The target is an IgG-binding domain of Protein A (SpA), the Staphylococcus surface protein known for capturing antibodies. The site lies mostly on its helices, mixing hydrophobic and charged side chains, and runs into its C-terminal tail.

Target sequence: MGSSHHHHHHSSGLVPRGSHMFNKDQQSAFYEILNMPNLNEAQRNGFIQSLKDDPSQSTNVLGEAKKLNKLQKAFESLKSFQ

The binder is a three-helix miniprotein of 91 residues, starting from this sequence: SAAKKRAIRKSQRSIKKLLMKLMPQLSLPAIEFIIEHIAALKEEEAAAEVPEEEREIKEMKLAFYSNILKILRKRRRELRRENRRASRLEA

Computed backbone of the complex, before any changes:
Amino acid sequence: MGSSHHHHHHSSGLVPRGSHMFNKDQQSAFYEILNMPNLNEAQRNGFIQSLKDDPSQSTNVLGEAKKLNKLQKAFESLKSFQ
Amino acid sequence: SAAKKRAIRKSQRSIKKLLMKLMPQLSLPAIEFIIEHIAALKEEEAAAEVPEEEREIKEMKLAFYSNILKILRKRRRELRRENRRASRLEA
């Protein structure tokens, strides 16, 4: 299940909305986690919530998600020997 | 077959090496996620009906999952102890 969001973004790019804005690195972390193929839904939602709870930790949260994604991929590869 | 068994053992060693490298860098919630996932894989394998000639491979997989869970549960206890110590210092 790959990324599927594009072509429907209509934005002036001038005025983000909301009282808790994310910078480019924080927004990129959301995007990367949403597209990690080896996280299950609970894991993905947990990391996304962590980013929302403390955006200043986005680099640390992304790093942890990458490590979990790599481990999950490795464990899933064991199933192929059935 | 012997070739299949060798491939499985090689893969298991590689996965364990990766776990040992990354595990010290993972938070308690991440460790709990992995434990839940591996426990589910073990349960699925235990319930699978396999031909007699595949029984040894099934047992190899189950032993591997049990070993990995033992390692992860030990790490979880260490992290829970660290969290309890931190909580006491805040009081």
């Amino acid at each position: 299940m790959g990324s599927s969001h594009h072509h429907h973004h209509h934005s002036s790019g001038l005025v983000p909305r909301g009282s808790h804005m994310f910078n480019k690195d924080q927004q990129s972390a959301f995007y990367e986690i949403l597209n990690m193929p080896n996280l299950n839904e609970a894991q993905r939602n947990g990391f996304i919530q962590s980013l929302k709870d403390d955006p200043s930790q986005s680099t640390n949260v992304l790093g942890e998600a990458k490590k979990l994604n790599k481990l999950q991929k490795a464990f899933e590869s064991l199933k192929s020997f059935q | 077959s012997a070739a299949k068994k060798r491939a499985i053992r090689k893969s298991q060693r590689s996965i364990k090496k990766l776990l040992m490298k990354l595990m010290p860098q993972l938070s308690l919630p991440a460790i709990e996620f992995i434990i839940e996932h591996i426990a589910a894989l073990k349960e699925e394998e235990a319930a699978a009906e396999v031909p007699e000639e595949e029984r040894e491979i099934k047992e190899m997989k189950l032993a591997f999952y049990s070993n990995i869970l033992k390692i992860l549960r030990k790490r979880r206890r260490e992290l829970r102890r660290e969290n309890r110590r931190a909580s006491r210092l805040e009081a």

Each mutant is built on, and compared with, the best design so far, called the working design. All structures and outcomes here are computed predictions, untested in the lab.

## Mutant 1: A30F

Q: Does A30F enhance binding to the target?

A: No, it is predicted to reduce binding. Binder A30, in helix 2, rests against target E64. With phenylalanine there, the complex cannot be modelled reliably, perhaps because the ring needs more room than this spot offers.

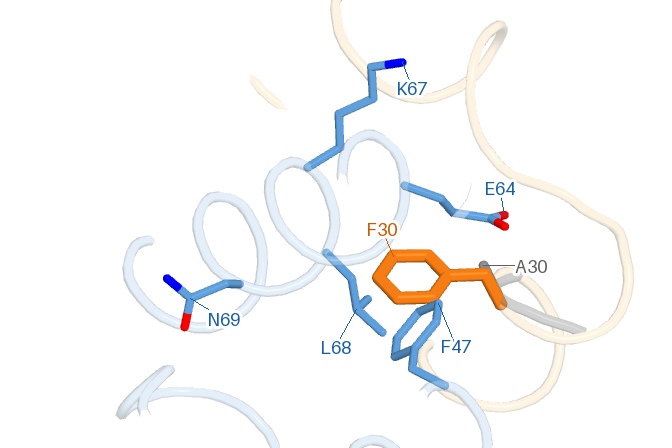
A30F is overlaid on the earlier design's pose, with the old side chain gray, the new one orange, and target F47, E64, K67 and L68 blue. In every panel, a dashed line is a polar contact in that particular model; some don't hold up in repeat predictions, and the text doesn't count them.

## Mutant 2: K4I

Q: How does K4I rate as a change to binding?

A: Harmful, by prediction. Binder K4, early in helix 1, only grazes target F81 and Q82, and the mutant has no dependable bound structure. Such faint contacts do not explain the loss.

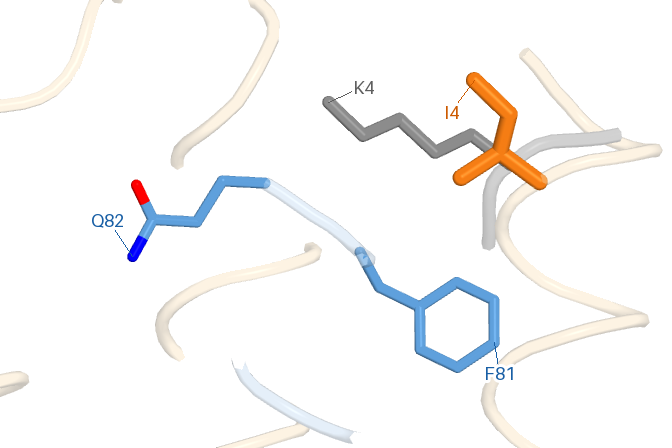
K4I is shown beside target F81 and Q82.

## Mutant 3: I8L

Q: What's the binding outcome of I8L?

A: A large predicted improvement, and this becomes the working design. Both side chains lie against target F81 from helix 1. Elsewhere, binder L41 gains contact with target F75 and binder K61 hydrogen-bonds to the backbone of target L78, while binder S11 leaves F81. Leucine branches farther from the backbone and suits helices better, which may help this end settle.

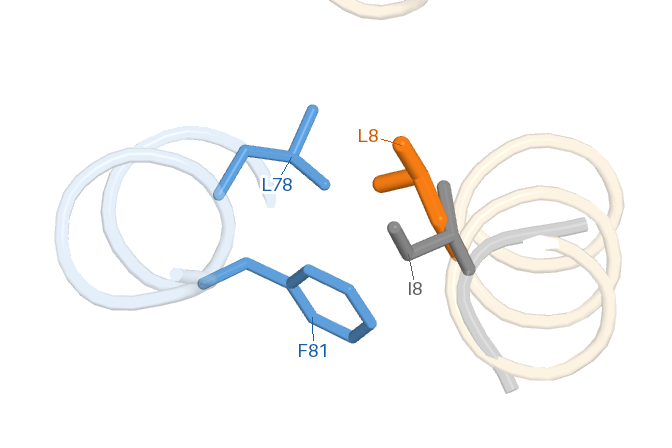
I8L is shown with target L78 and F81.

## Mutant 4: L19I

Q: Is L19I an improvement or a regression over the working design?

A: A large regression in predicted binding. Binder L19, in helix 1, meets target L71, whereas isoleucine meets target F75. The hydrogen bonds from binder H37 to target E76 and from binder K61 to target L78 disappear. Moving the branch point seems to disturb the fit well beyond this position.

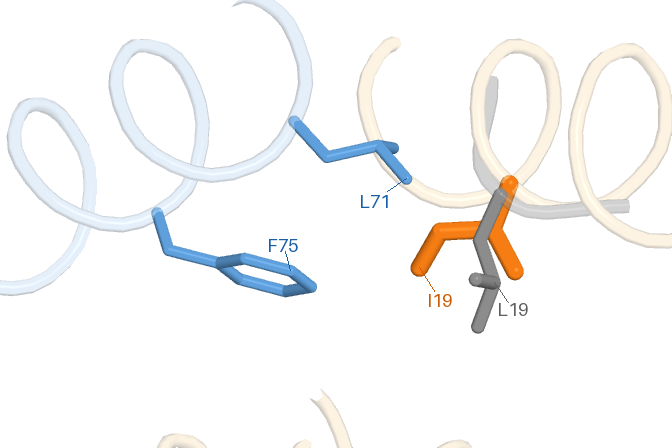
L19I appears with target L71 and F75.

## Mutant 5: K61Y

Q: What does K61Y do to the strength of the complex?

A: It is predicted to weaken it greatly. In helix 3, tyrosine keeps lysine's hydrogen bond to the backbone of target L78 and adds contact with target L78 and Q82. Other hydrogen bonds form along the target's tail, but binder L41 loses target F75. The ring may favor the tail at the expense of central packing, though the contacts hardly explain so large a drop.

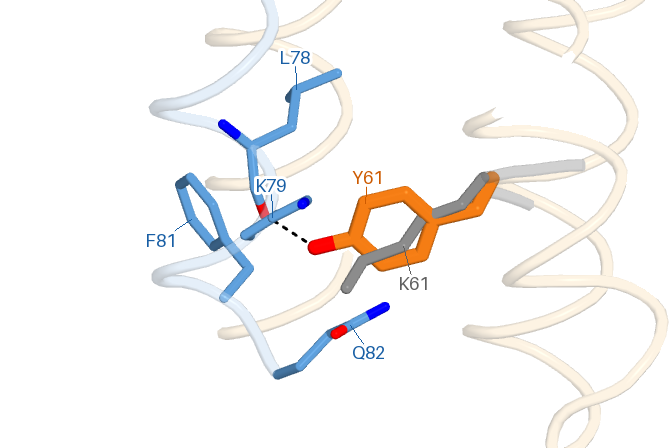
K61Y is shown among target L78, K79, F81 and Q82.

## Mutant 6: L26V

Q: Does L26V enhance binding?

A: No, modelled binding falls. Binder L26, in the loop after helix 1, leans on target K67. Valine does too, but nearby binder A30 loses target E64. The shorter, beta-branched side chain may shift how the loop sits.

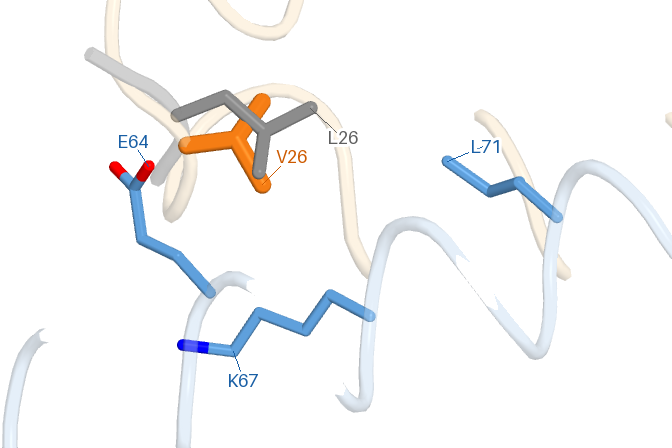
L26V appears beside target E64, K67 and L71.

## Mutant 7: L18H and S27D

Q: How do L18H and S27D rate together?

A: Very harmful to predicted binding. Binder L18, in helix 1, lies against target K70 and L71, while binder S27, in the loop, hydrogen-bonds to target E64. No trustworthy arrangement emerges for the mutant. Histidine is more polar than leucine, and aspartate could repel E64, so either or both may be responsible.

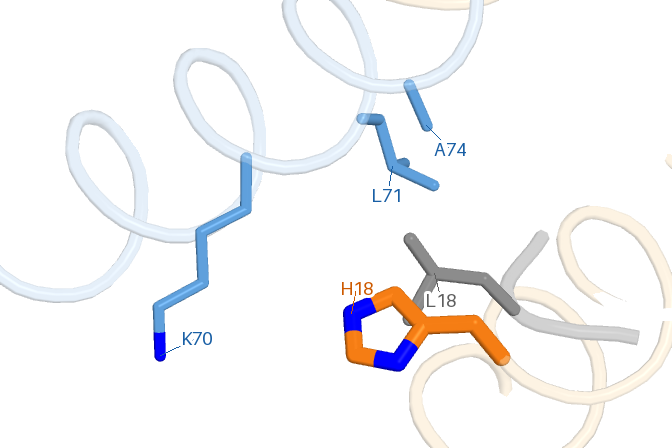
L18H is shown with target K70, L71 and A74.

## Mutant 8: L18I and A86V

Q: What's the binding outcome of L18I with A86V?

A: A predicted reduction. Isoleucine at binder position 18 keeps target K70 but loses target L71. Binder position 86, in helix 3, has no lasting target contact in either form. The lost hydrophobic contact is the likelier cause, although neither substitution is tried alone.

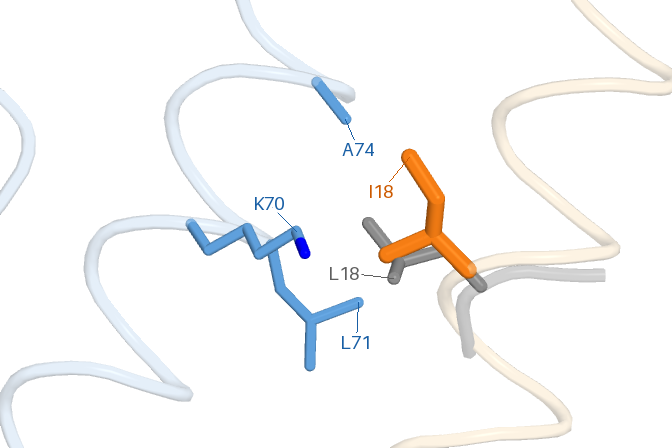
L18I appears with target K70, L71 and A74.

## Mutant 9: L8P

Q: Is L8P an improvement or a regression?

A: A large regression in computed binding. Proline still touches target F81, but binder A7 loses that residue, and binder A30 and F33 lose target E64 and L68, respectively. Proline cannot donate a backbone hydrogen bond, so it probably distorts helix 1.

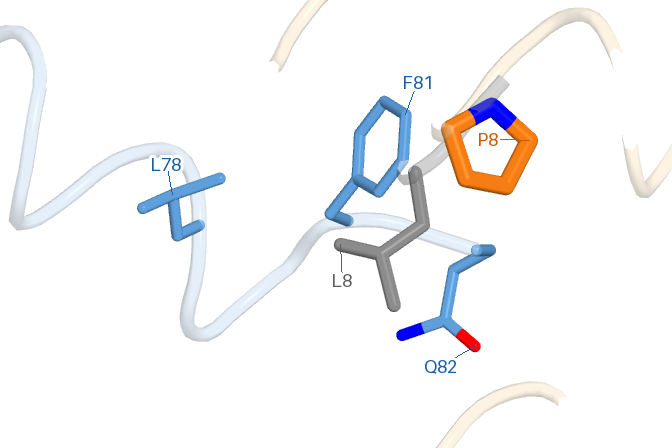
L8P is shown near target L78, F81 and Q82.

## Mutant 10: I15T and H37T

Q: What do I15T and H37T do to the strength of the complex?

A: Nothing notable is predicted, and the working design stays. In helix 1, binder T15 keeps isoleucine's contacts with target A74, F75 and L78. In helix 2, binder T37 loses histidine's hydrogen bond to target E76 and only brushes target Q72. That bond may be dispensable, unless the substitutions offset each other.

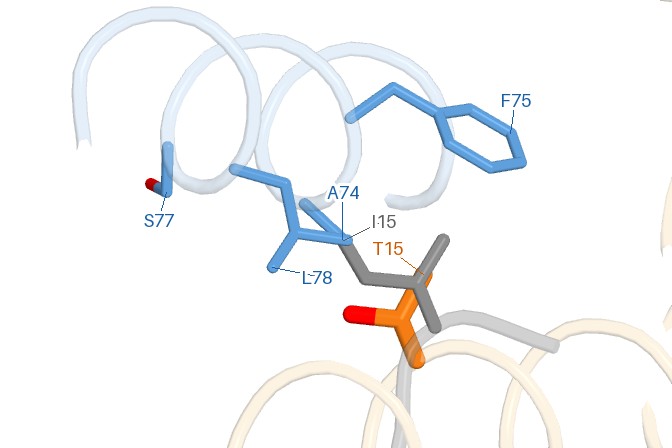
I15T is shown with target A74, F75, S77 and L78.

## Mutant 11: L26K and I34M

Q: Does combining L26K and I34M enhance binding?

A: No, predicted binding drops sharply. Binder L26 contacts target K67, and binder I34, in helix 2, contacts target L68, but the mutant cannot be placed with confidence. The new lysine could repel K67, and flexible methionine could fit less snugly. The pair does not separate these possibilities.

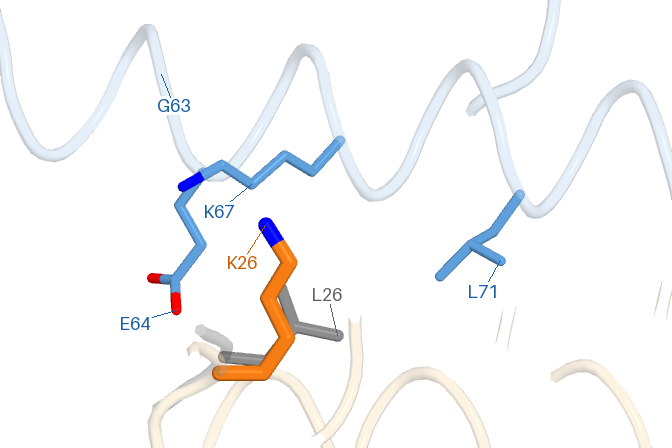
L26K is overlaid on the earlier design's pose, near target E64, K67 and L71.

## Mutant 12: L19Q

Q: How does L19Q rate as a change to binding?

A: It is expected to be very harmful. Binder L19 sits against target L71, which glutamine scarcely reaches. A polar amide is probably a poor partner for that hydrophobic side chain. Together with L19I, this suggests that both shape and hydrophobicity matter here.

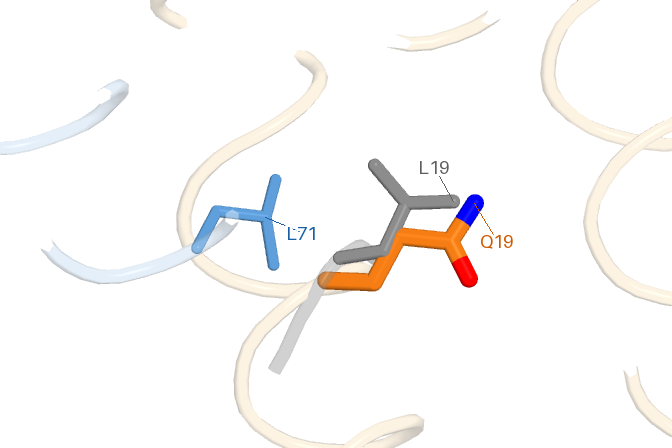
L19Q appears beside target L71.

## Mutant 13: I34L

Q: What's the binding outcome of I34L?

A: A predicted improvement, so it joins I8L in the working design. Leucine keeps isoleucine's contact with target L68, and the backbone of neighboring binder F33 gains a hydrogen bond to target Q43. The different branching may let helix 2 sit more comfortably.

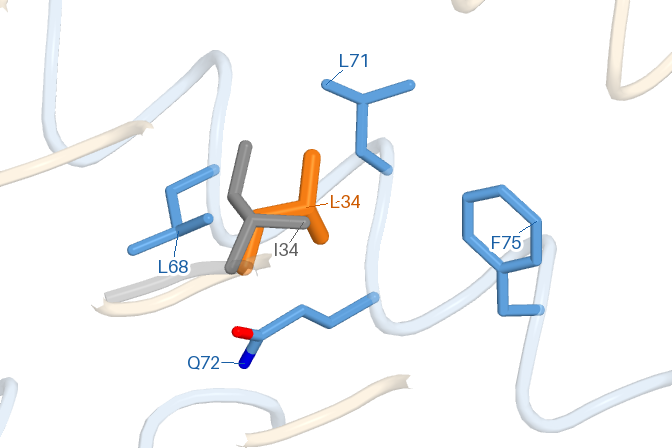
I34L is shown among target L68, L71, Q72 and F75.

## Mutant 14: L18Q

Q: Is L18Q an improvement or a regression over the working design?

A: A large predicted regression. Binder L18 covers target K70 and L71, whereas glutamine only skims target K70 and A74. Binder F33 also loses its bond to target Q43 and its contact with target F47. As with L18I, losing hold of target L71 is a plausible cause.

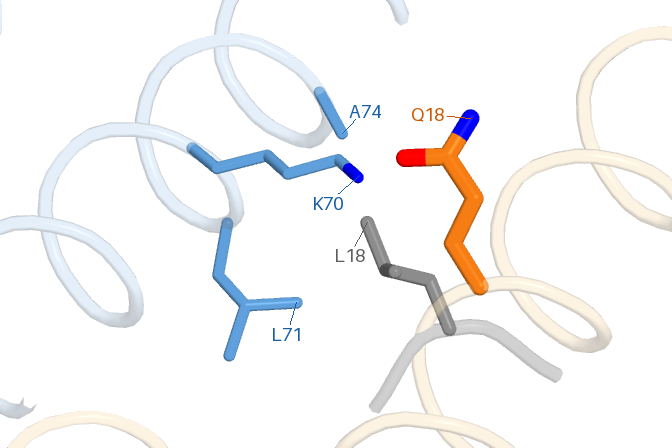
L18Q is shown beside target K70, L71 and A74.

## Mutant 15: P29M and E54A

Q: What do P29M and E54A do to the strength of the complex?

A: They are predicted to strengthen it, and both enter the working design. Neither original residue contacts the target consistently. Binder M29, in helix 2, now lies against target G46 and F47, while binder A54, in helix 3, lightly touches target Q82. Binder L34 gains target F75 and binder I57 gains target F81 and Q82, although hydrogen bonds to target K67 and Q43 are lost.

Methionine may extend the hydrophobic interface, and removing glutamate may let the target's tail approach. Neither substitution can take sole credit.

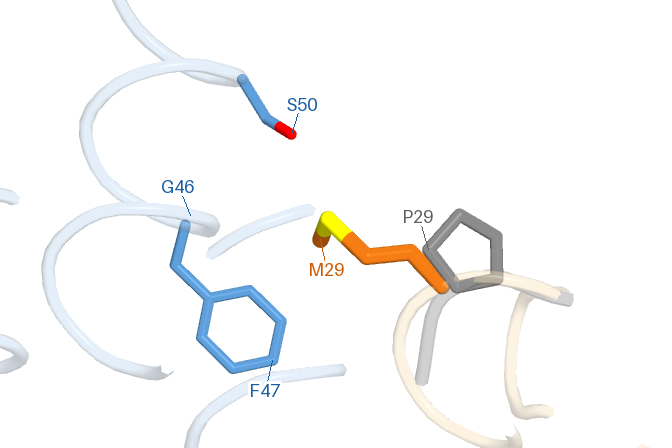
P29M appears with target G46, F47 and S50.

## Mutant 16: H37F and I38V

Q: Does pairing H37F with I38V enhance binding?

A: No, predicted binding is about the same, and the working design stays. In helix 2, binder F37 keeps target Q72 but gives up histidine's hydrogen bond to target E76. Binder V38 meets target F75, as isoleucine does. The bond again looks optional, though compensation within the pair is possible.

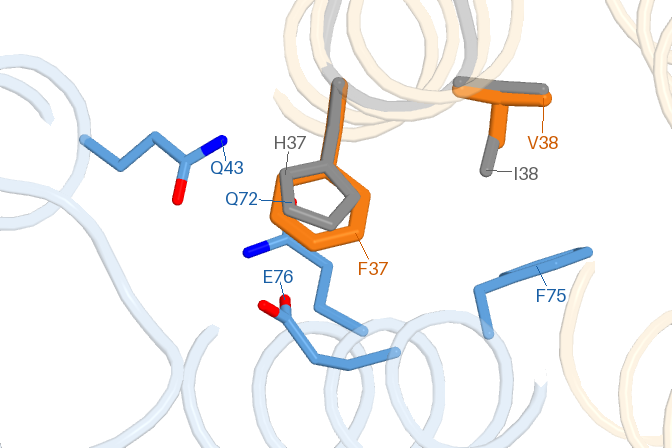
H37F and I38V are shown with target Q43, Q72, F75 and E76.

## The best design

Mutant 15 is the best overall. It carries I8L, P29M, I34L and E54A, has a confidently modelled interface, and is predicted to bind far better than the start.

Final sequence: SAAKKRALRKSQRSIKKLLMKLMPQLSLMAIEFLIEHIAALKEEEAAAEVPEEAREIKEMKLAFYSNILKILRKRRRELRRENRRASRLEA

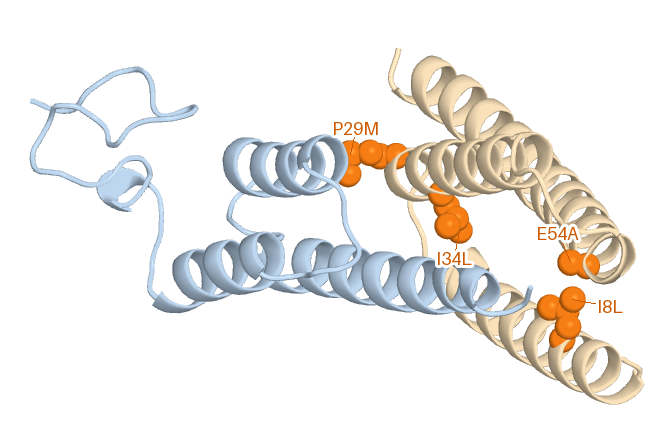
The final complex shows the target in pale blue and the binder in pale orange, with side chains that differ from the start as orange spheres.

## What this target wants

The predictions favor a closely fitted hydrophobic face over target L68, L71, F75, L78 and F81. Leucine is the best residue tried at binder position 8 against target F81, at 18 and 19 against target L71, at 34 against target L68, and at 26 against target K67. Binder I15, I38, L41, F64 and I68 gather around target F75. Methionine at binder position 29, reaching target G46 and F47, is favored together with alanine at 54.

Around that face, the favored design keeps a small alanine at 30 and polar partners for the target's edges. Binder S27 hydrogen-bonds to target E64, binder E44 forms a salt bridge with target K79, and binder K4 and K61 reach the target's backbone near its C-terminus. Binder positions 15, 37 and 38 look more forgiving, at least in the pairs tried.

In the binder, the predictions argue against polar residues at 18 and 19, beta-branched replacements for the key leucines, proline at 8, isoleucine at 4, and aromatic bulk at 30 or 61. Like charges beside target E64 or K67 are also suspect, though that evidence comes only from double mutants.